The starting design is a 63-residue minibinder that lies with both of its helices against translation initiation factor 6 from the DPANN group. The target chain shown may be a single domain of that protein.

Target sequence: MHILKTNFHNNSNVGLFGFATDTYCILPKNLPSTSIKQIQEALNVPIYQTTIHNTNLIGVFCVGNEEFLFVPELIQEDELETLKKIPNVKVLILPTNLTALGNNILINKKNCLVNPNLEEKAIIKLKKYGFKVKKLEIAESSTIGSCAIITNKGCLVHRDADNTKQIEAFFKVKTDIGTVNMGTPYIKSGIIANFNGFITGKDTSGPEIQRIDETLGFL

Starting design: MHEYDFENEEEYLADLRLNRRVMEDALAGAAADPGIRRTIEDSLEAARRRIESNYARQVAERA

A model of the two together, with the target as the first chain:
Amino acid sequence: MHILKTNFHNNSNVGLFGFATDTYCILPKNLPSTSIKQIQEALNVPIYQTTIHNTNLIGVFCVGNEEFLFVPELIQEDELETLKKIPNVKVLILPTNLTALGNNILINKKNCLVNPNLEEKAIIKLKKYGFKVKKLEIAESSTIGSCAIITNKGCLVHRDADNTKQIEAFFKVKTDIGTVNMGTPYIKSGIIANFNGFITGKDTSGPEIQRIDETLGFL
Amino acid sequence: MHEYDFENEEEYLADLRLNRRVMEDALAGAAADPGIRRTIEDSLEAARRRIESNYARQVAERA
């Protein structure tokens, strides 16, 4: 089944704690084995478990795609070594004071939307690895990564976004607005997704789940 | 279990300062949603408590 409605440690903001692509998923160390099995069934990719700076905030700190995983300078050596075991992905430290990379950067394939305040040195590094980079806000928020979830099939964005057509043209995937967890417009906080399925918090309603399902191309 | 042992108090205090700065950075880039902010705060506070607990154990073992 491609939809999993669950909480992590009684918290519905599951997207803060995980990150997935079409080839891998990163989750915290201390999730129950039954939860890991359910997540694996929904996402259908190998799961790697770690912390980032001794936190479970994987989704806050990591952003990437099937080829590149960007992590902040604050990552510890053992955490980095765990992530380097993920096959066919290059793990790269992105030098920025905006260390919450997942909140500030949205990536699909070789396209990046970034917080307008991202430092030039970080932008240069993204471009060095072949990324097309554009500064953009969503719903007047500079933390553009917090406002969206994107897969190779679609992009769901903040309810108050007025630039869905611009985002759709940039990433070339269906883009539409929605909410998670009973009205929360910060989409990333409530979803871990790839082209196989998605995980969302227990507070996410049936209508919200239907919008996620339609936008990310499962319907 | 000694992967978080500190050589001295200065190293311990530096790790606590880093944890605080990381929290400030994460909250500055986070959405203005109280539940999301609370989640980030709780996670980084838990990390800080692990730093403190490891140092307290280390000090007790050397006493």

On the binder's first helix, Leu18 and Val22 rest on target His53, with Val22 also reaching Phe61 and Leu74. The connecting loop passes over target Tyr186. On the second helix, Ile36 meets target Tyr186 and Ser189, Thr39 hydrogen bonds to target Asn11 and Asn13, and Ser43 and Leu44 cover target Leu57. Binder Ala47 and Arg50, along with Tyr4 in the N-terminal tail, gather around target Asn54. All structures and outcomes here come from computation, and none from measurement.

Trial 1 is Arg50Leu, on the second helix. The variant is predicted to bind far better than the starting design, and it becomes the incumbent. Arginine donates a hydrogen bond to the backbone of target Asn54, whereas leucine packs against that residue. The binder's tail also adjusts: His2 gains contact with target Asn54, Gln76 and Asp78, and Glu3 no longer sits near the like charge of Asp78. Binder Ala47 loses its packing on Asn54. A compact nonpolar side chain may suit this spot better than a long, flexible, charged one, though the direct effect cannot be separated from the changes in the tail.

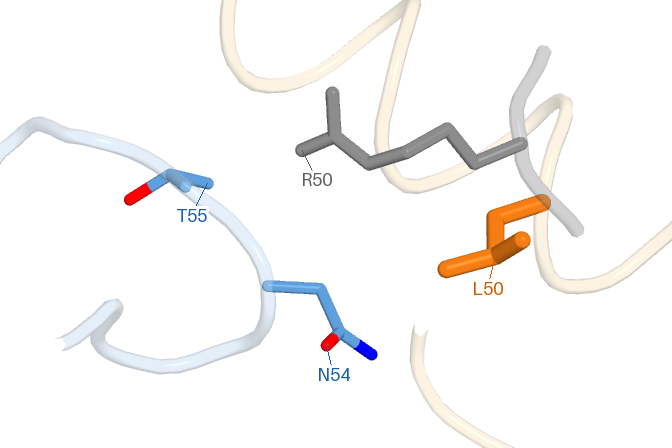
Arg50Leu beside target Asn54 and Thr55, with the old side chain in gray, the new one in orange and target residues in blue. The close-ups each come from a single predicted structure, whose polar contacts are dashed; the description keeps to bonds found in a majority of the models.

Trial 2 makes Ala26Tyr on the first helix. Following this mutation, the target is expected to be bound far worse than by the incumbent. Alanine lies close enough for its backbone to hydrogen bond to target Asn103. Tyrosine instead presses on target Val60 and Asn103, and binder Asn19 loses its hydrogen bond to target His53. The ring probably needs more room than this close approach allows.

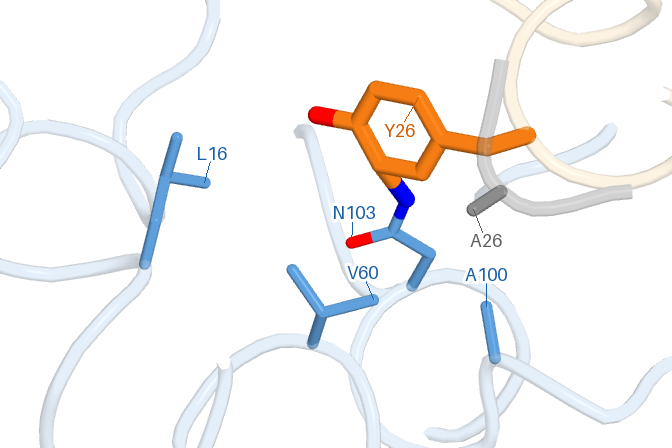
Ala26Tyr with target Leu16, Val60, Ala100 and Asn103.

Trial 3 is Ala47Tyr, on the second helix. In the prediction, this variant performs far worse than the incumbent. Alanine only grazes target His53, Asn54 and Thr55. The tyrosine variant cannot be placed reliably on the target, so there are no new contacts to interpret. Crowding against that target loop is a plausible cause, but only an inference.

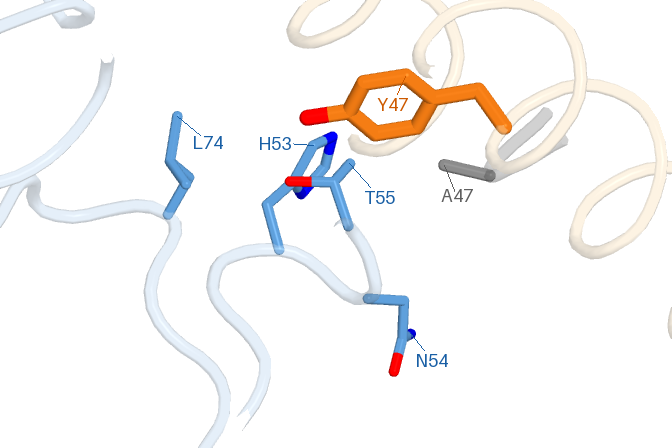
Ala47Tyr laid onto the earlier design's pose, near target His53, Asn54, Thr55 and Leu74.

Trial 4 introduces Ile36Gln near the start of the second helix. The expectation is that it weakens binding greatly. Isoleucine sits against target Tyr186 and Ser189. Glutamine hydrogen bonds to Ser189 and touches target Leu16, but leaves Tyr186. In the binder's loop, Ala30 also comes off Tyr186, and Asp33 loses a hydrogen bond to target Thr184. A new polar bond seems poor compensation for nonpolar packing around the aromatic ring.

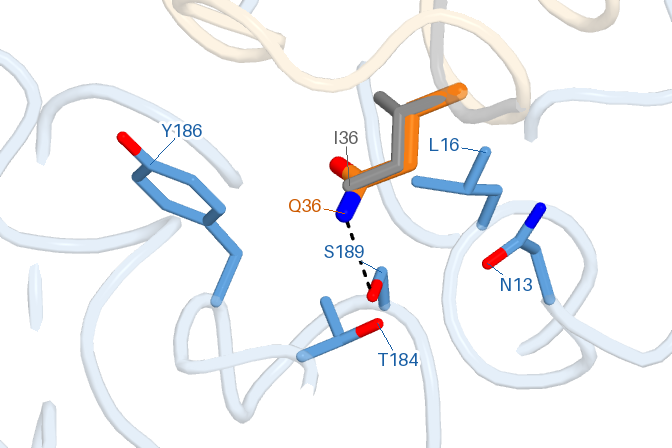
Ile36Gln among target Asn13, Leu16, Thr184, Tyr186 and Ser189.

Trial 5 is Met1Tyr, at the tip of the tail. This variant is predicted to bind the target worse than the incumbent does. Both side chains merely brush target Asp78. Further along the tail, His2 slips off target Asn54 and Gln76, and Tyr4 loses its hydrogen bond to Asn54. The tail rearranges, but these contacts do not clearly account for the decline.

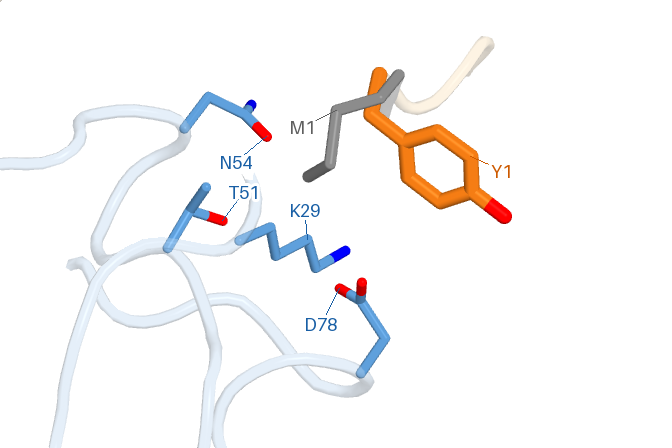
Met1Tyr with target Lys29, Thr51, Asn54 and Asp78.

Trial 6 changes the next tail residue, His2Tyr. After this mutation, modelled binding is about as good as the incumbent's. Histidine lies against target Asn54, Gln76 and Asp78 and hydrogen bonds to Asp78, while tyrosine finds no lasting partner. Since they can be shed at so little cost, the histidine's contacts probably contribute little. The incumbent stays.

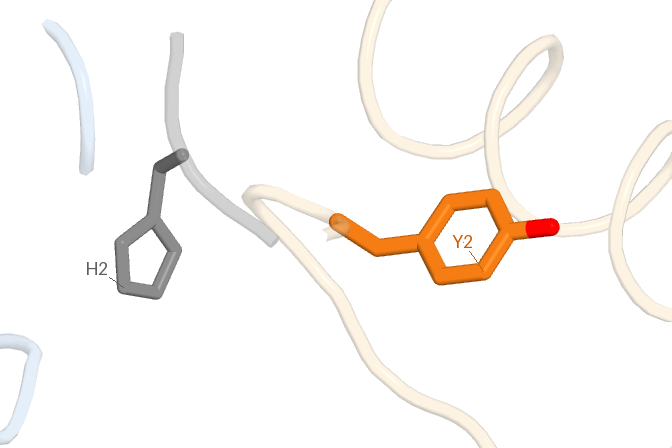
His2Tyr with the old binder laid onto the new pose and no target residue near enough to draw.

Trial 7 is Tyr4Phe, also in the tail. Against the target, the variant is computed to perform worse than the incumbent. Removing the hydroxyl comes with loss of the hydrogen bond to target Asn54, and the ring settles against target His53, Asn54 and Gln76. Binder His2 meanwhile loses packing on Asn54 and Gln76 and its bond to Asp78. The more hydrophobic ring may draw the tail into a less favorable arrangement, so the missing hydrogen bond need not be the cause.

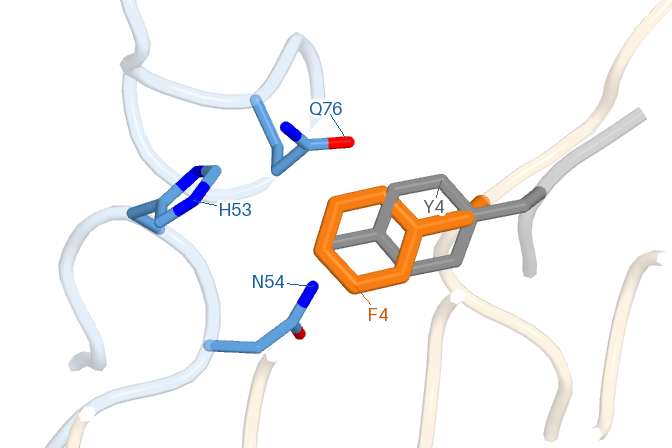
Tyr4Phe next to target His53, Asn54 and Gln76.

Trial 8 makes Ala30Leu in the loop between the helices. The prediction is that it strengthens binding, and the variant becomes the incumbent, carrying both Arg50Leu and Ala30Leu. Alanine touches target Tyr186; leucine keeps that contact and extends to target Ser146. Binder Asp33 gives up its hydrogen bond to target Thr184. The likely explanation is that leucine fills available space beside Tyr186, burying enough surface to outweigh the lost bond.

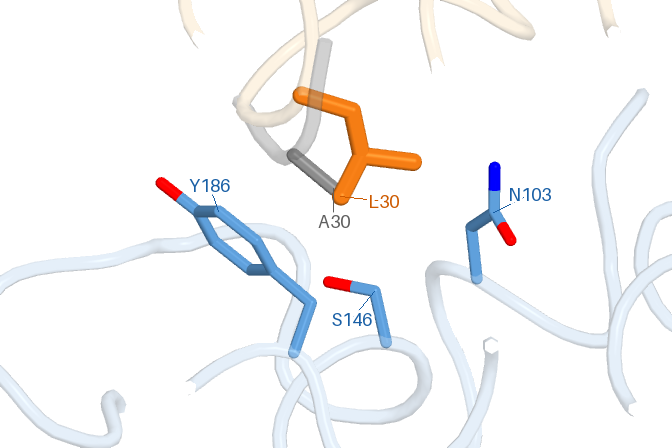
Ala30Leu with target Asn103, Ser146 and Tyr186.

Trial 9 is His2Asp. The variant is predicted to bind about the same as the new incumbent and is not kept. Histidine, which now rests only on target Gln76, gives way to a carboxylate near the negative charge of target Asp78. Elsewhere, binder Leu18 and Val22 gain contact with target His53, and Asp25 gains a hydrogen bond to target Thr99. Those gains may offset the repulsion, or water may screen it at this end of the chain.

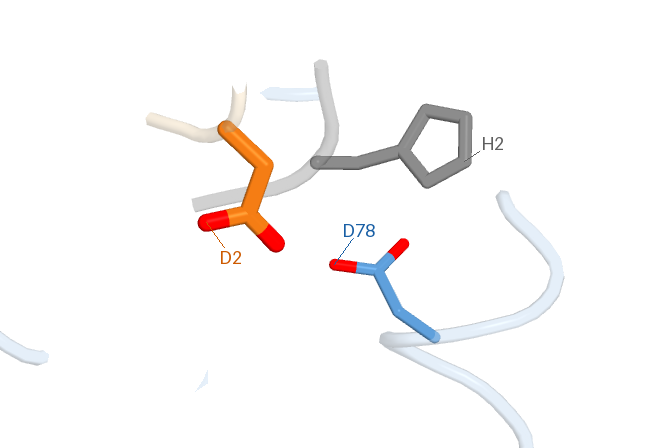
His2Asp and target Asp78, with the old binder laid onto the new pose.

Trial 10 places Ser43Tyr on the second helix. With this mutation, the target is expected to be bound about as well as by the incumbent, which stays. Serine contacts target Leu57. Tyrosine also spreads across target Phe17, Thr55 and Asn56 and hydrogen bonds to Asn56, while binder Leu44 moves from Thr55 to Leu57. There is evidently room for a ring, but the contacts do not explain why the wider footprint brings no advantage.

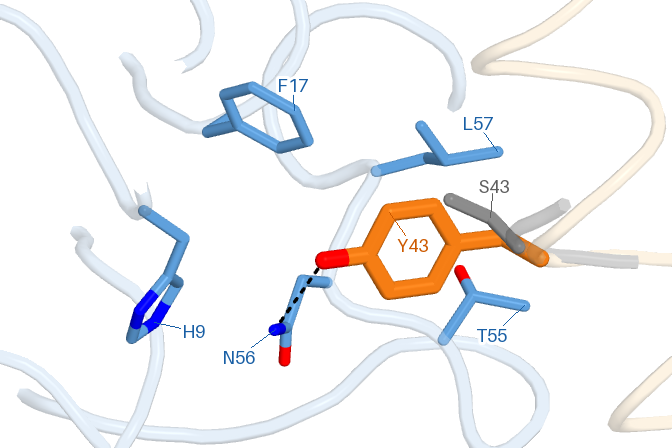
Ser43Tyr among target His9, Phe17, Thr55, Asn56 and Leu57.

Trial 11 repeats His2Tyr, now with Leu30 present. The variant performs on par with the incumbent in the prediction and is not carried forward. Histidine's contact with target Gln76 is exchanged for a tyrosine contact with target Asn54. As in trial 6, the choice between these rings seems to matter little.

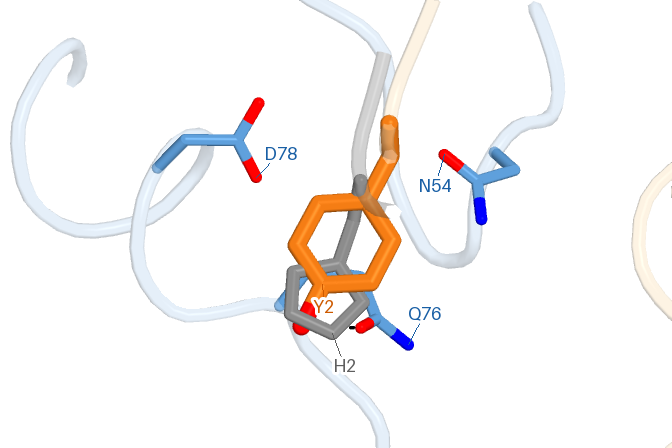
His2Tyr beside target Asn54, Gln76 and Asp78.

Trial 12 is Asp25Ile, on the first helix. It is predicted to weaken binding sharply. Aspartate lies against target Leu98 and hydrogen bonds to the backbone of target Thr99 and Ala100. Isoleucine cannot make such bonds and has only glancing contact with target His53 and Phe61. The whole binder shifts, and its Tyr4 loses the bond to target Asn54. Backbone amides in a loop are good partners for a carboxylate, so Asp25 probably helps fix the helix in position.

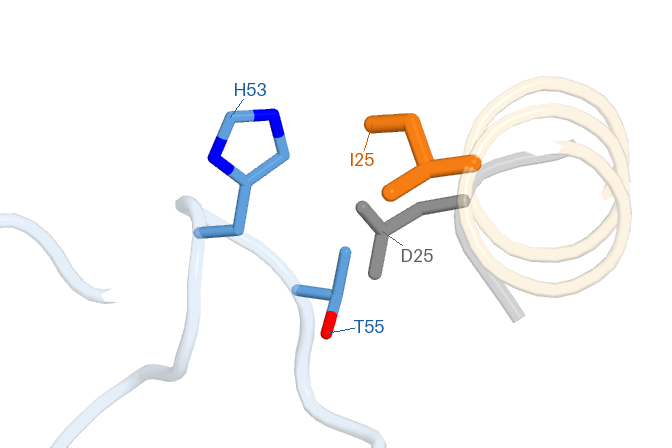
Asp25Ile near target His53 and Thr55, with the old binder laid onto the new pose.

Trial 13 is His2Thr. This variant has about the same predicted binding as the incumbent, which remains in place. Threonine preserves the contact with target Gln76 and adds hydrogen bonding to target Asp78 through both backbone and side chain. Such bonds on a tail may do little more than replace bonds to water.

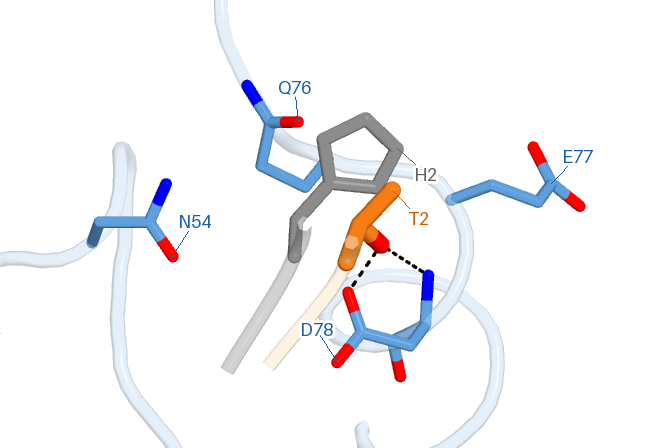
His2Thr with target Asn54, Gln76, Glu77 and Asp78.

Trial 14 makes Gly29Phe in the connecting loop. Following the mutation, computed binding is far worse than the incumbent's. Glycine sits just within reach of target Thr143 and Tyr186. Phenylalanine goes to target Leu98 and Asn117, and the neighboring binder Leu30 loses its contact with target Ser146. New packing by binder Leu18, Ile40 and Leu44 does not compensate. The loop may depend on glycine's small size or backbone freedom to seat itself.

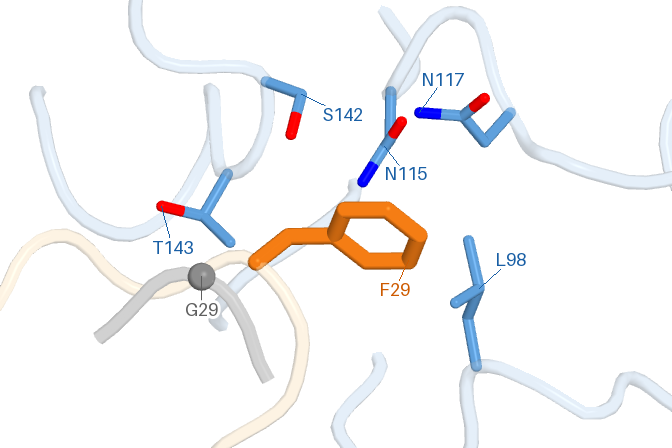
Gly29Phe with target Leu98, Asn115, Asn117, Ser142 and Thr143, the old binder laid onto the new pose.

Trial 15 is Asp33Gln, in the same loop. Against the target, the modelled variant comes out level with the incumbent and is not kept. Both side chains lean on target Tyr186. The backbone of binder Gly29 gains a hydrogen bond to that tyrosine, while binder Ile36 loses contact with it. The negative charge at position 33 appears dispensable, and the changes around the ring may balance out.

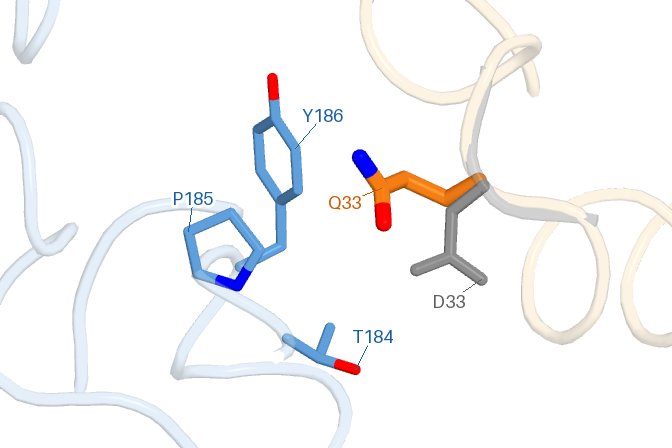
Asp33Gln beside target Thr184, Pro185 and Tyr186.

Trial 16 is His2Asn. The expectation is that it leaves binding essentially unchanged, and the incumbent holds. Asparagine drops histidine's contact with target Gln76 and forms no consistent replacement. Together with the tyrosine, aspartate and threonine variants, this suggests that the interface asks little of position 2.

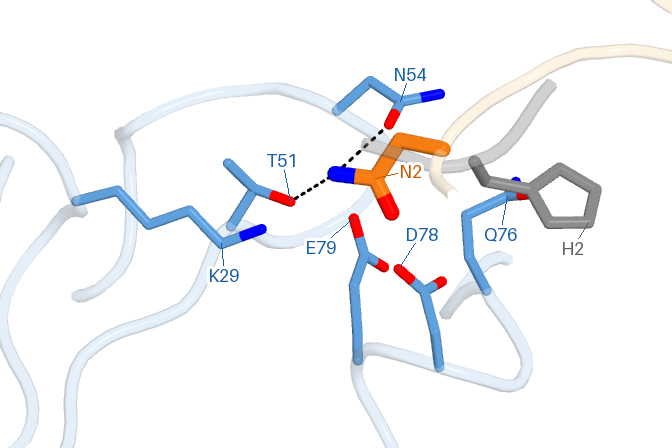
His2Asn with target Lys29, Thr51, Asn54, Gln76, Asp78 and Glu79.

Trial 17 is Tyr4Arg. The variant is predicted to bind about as well as the incumbent and does not replace it. Tyrosine's hydrogen bond to target Asn54 disappears, and arginine takes up no stable contact. That bond therefore seems unnecessary, which suggests that the decline with phenylalanine in trial 7 has more to do with how that ring repositions the tail.

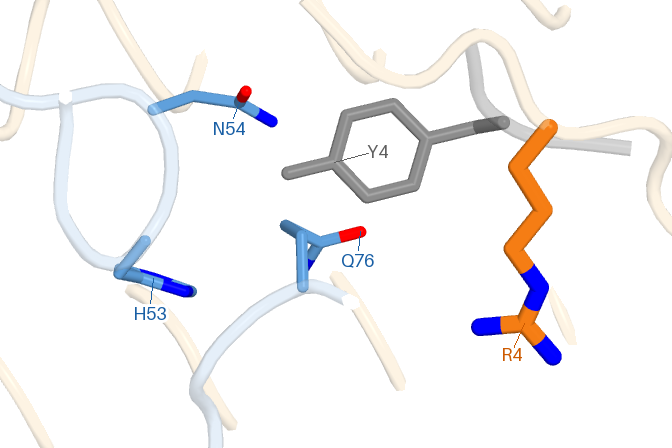
Tyr4Arg near target His53, Asn54 and Gln76.

The best design overall is the trial 8 variant, with Arg50Leu and Ala30Leu. It is predicted to bind far better than the starting design, and its interface is modelled with confidence.

Final design: MHEYDFENEEEYLADLRLNRRVMEDALAGLAADPGIRRTIEDSLEAARRLIESNYARQVAERA

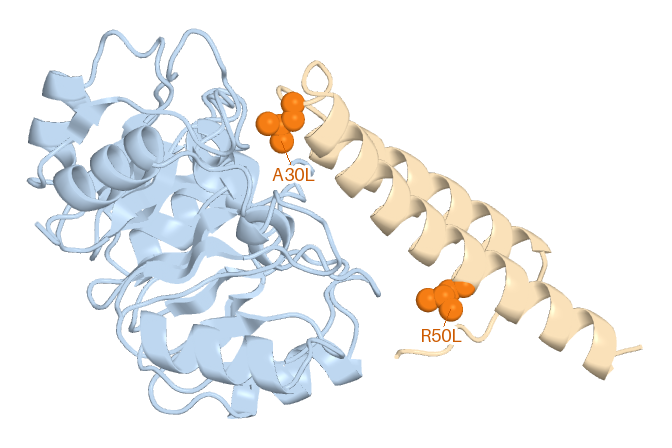
The final complex, with the target in pale blue, the binder in pale orange and the side chains changed by Ala30Leu and Arg50Leu as orange spheres.

For this target, the predictions favor medium-sized nonpolar side chains at binder position 50, against target Asn54, and at positions 30 and 36, around target Tyr186, Ser146 and Ser189. They also favor a polar anchor, binder Asp25, facing the backbone of target Thr99 and Ala100. The modelled interface further includes binder Asn19 on target His53, Val22 on Phe61 and Leu74, Thr39 on Asn11, Leu16 and Phe17, and Leu44 on Thr55, although no trial varies these positions.

The predictions favor keeping binder Ala26, Gly29 and Ala47 small, since an aromatic ring at any of them carries a large penalty. They likewise argue against glutamine at 36 and isoleucine at 25 and, less strongly, against tyrosine at 1 and phenylalanine at 4. Positions 2, 33 and 43 accept the substitutions tried, as position 4 accepts arginine, without benefit. Added contacts alone do not ensure better predicted binding: the favored side chains appear to be those that fit the space available and leave the existing anchors seated.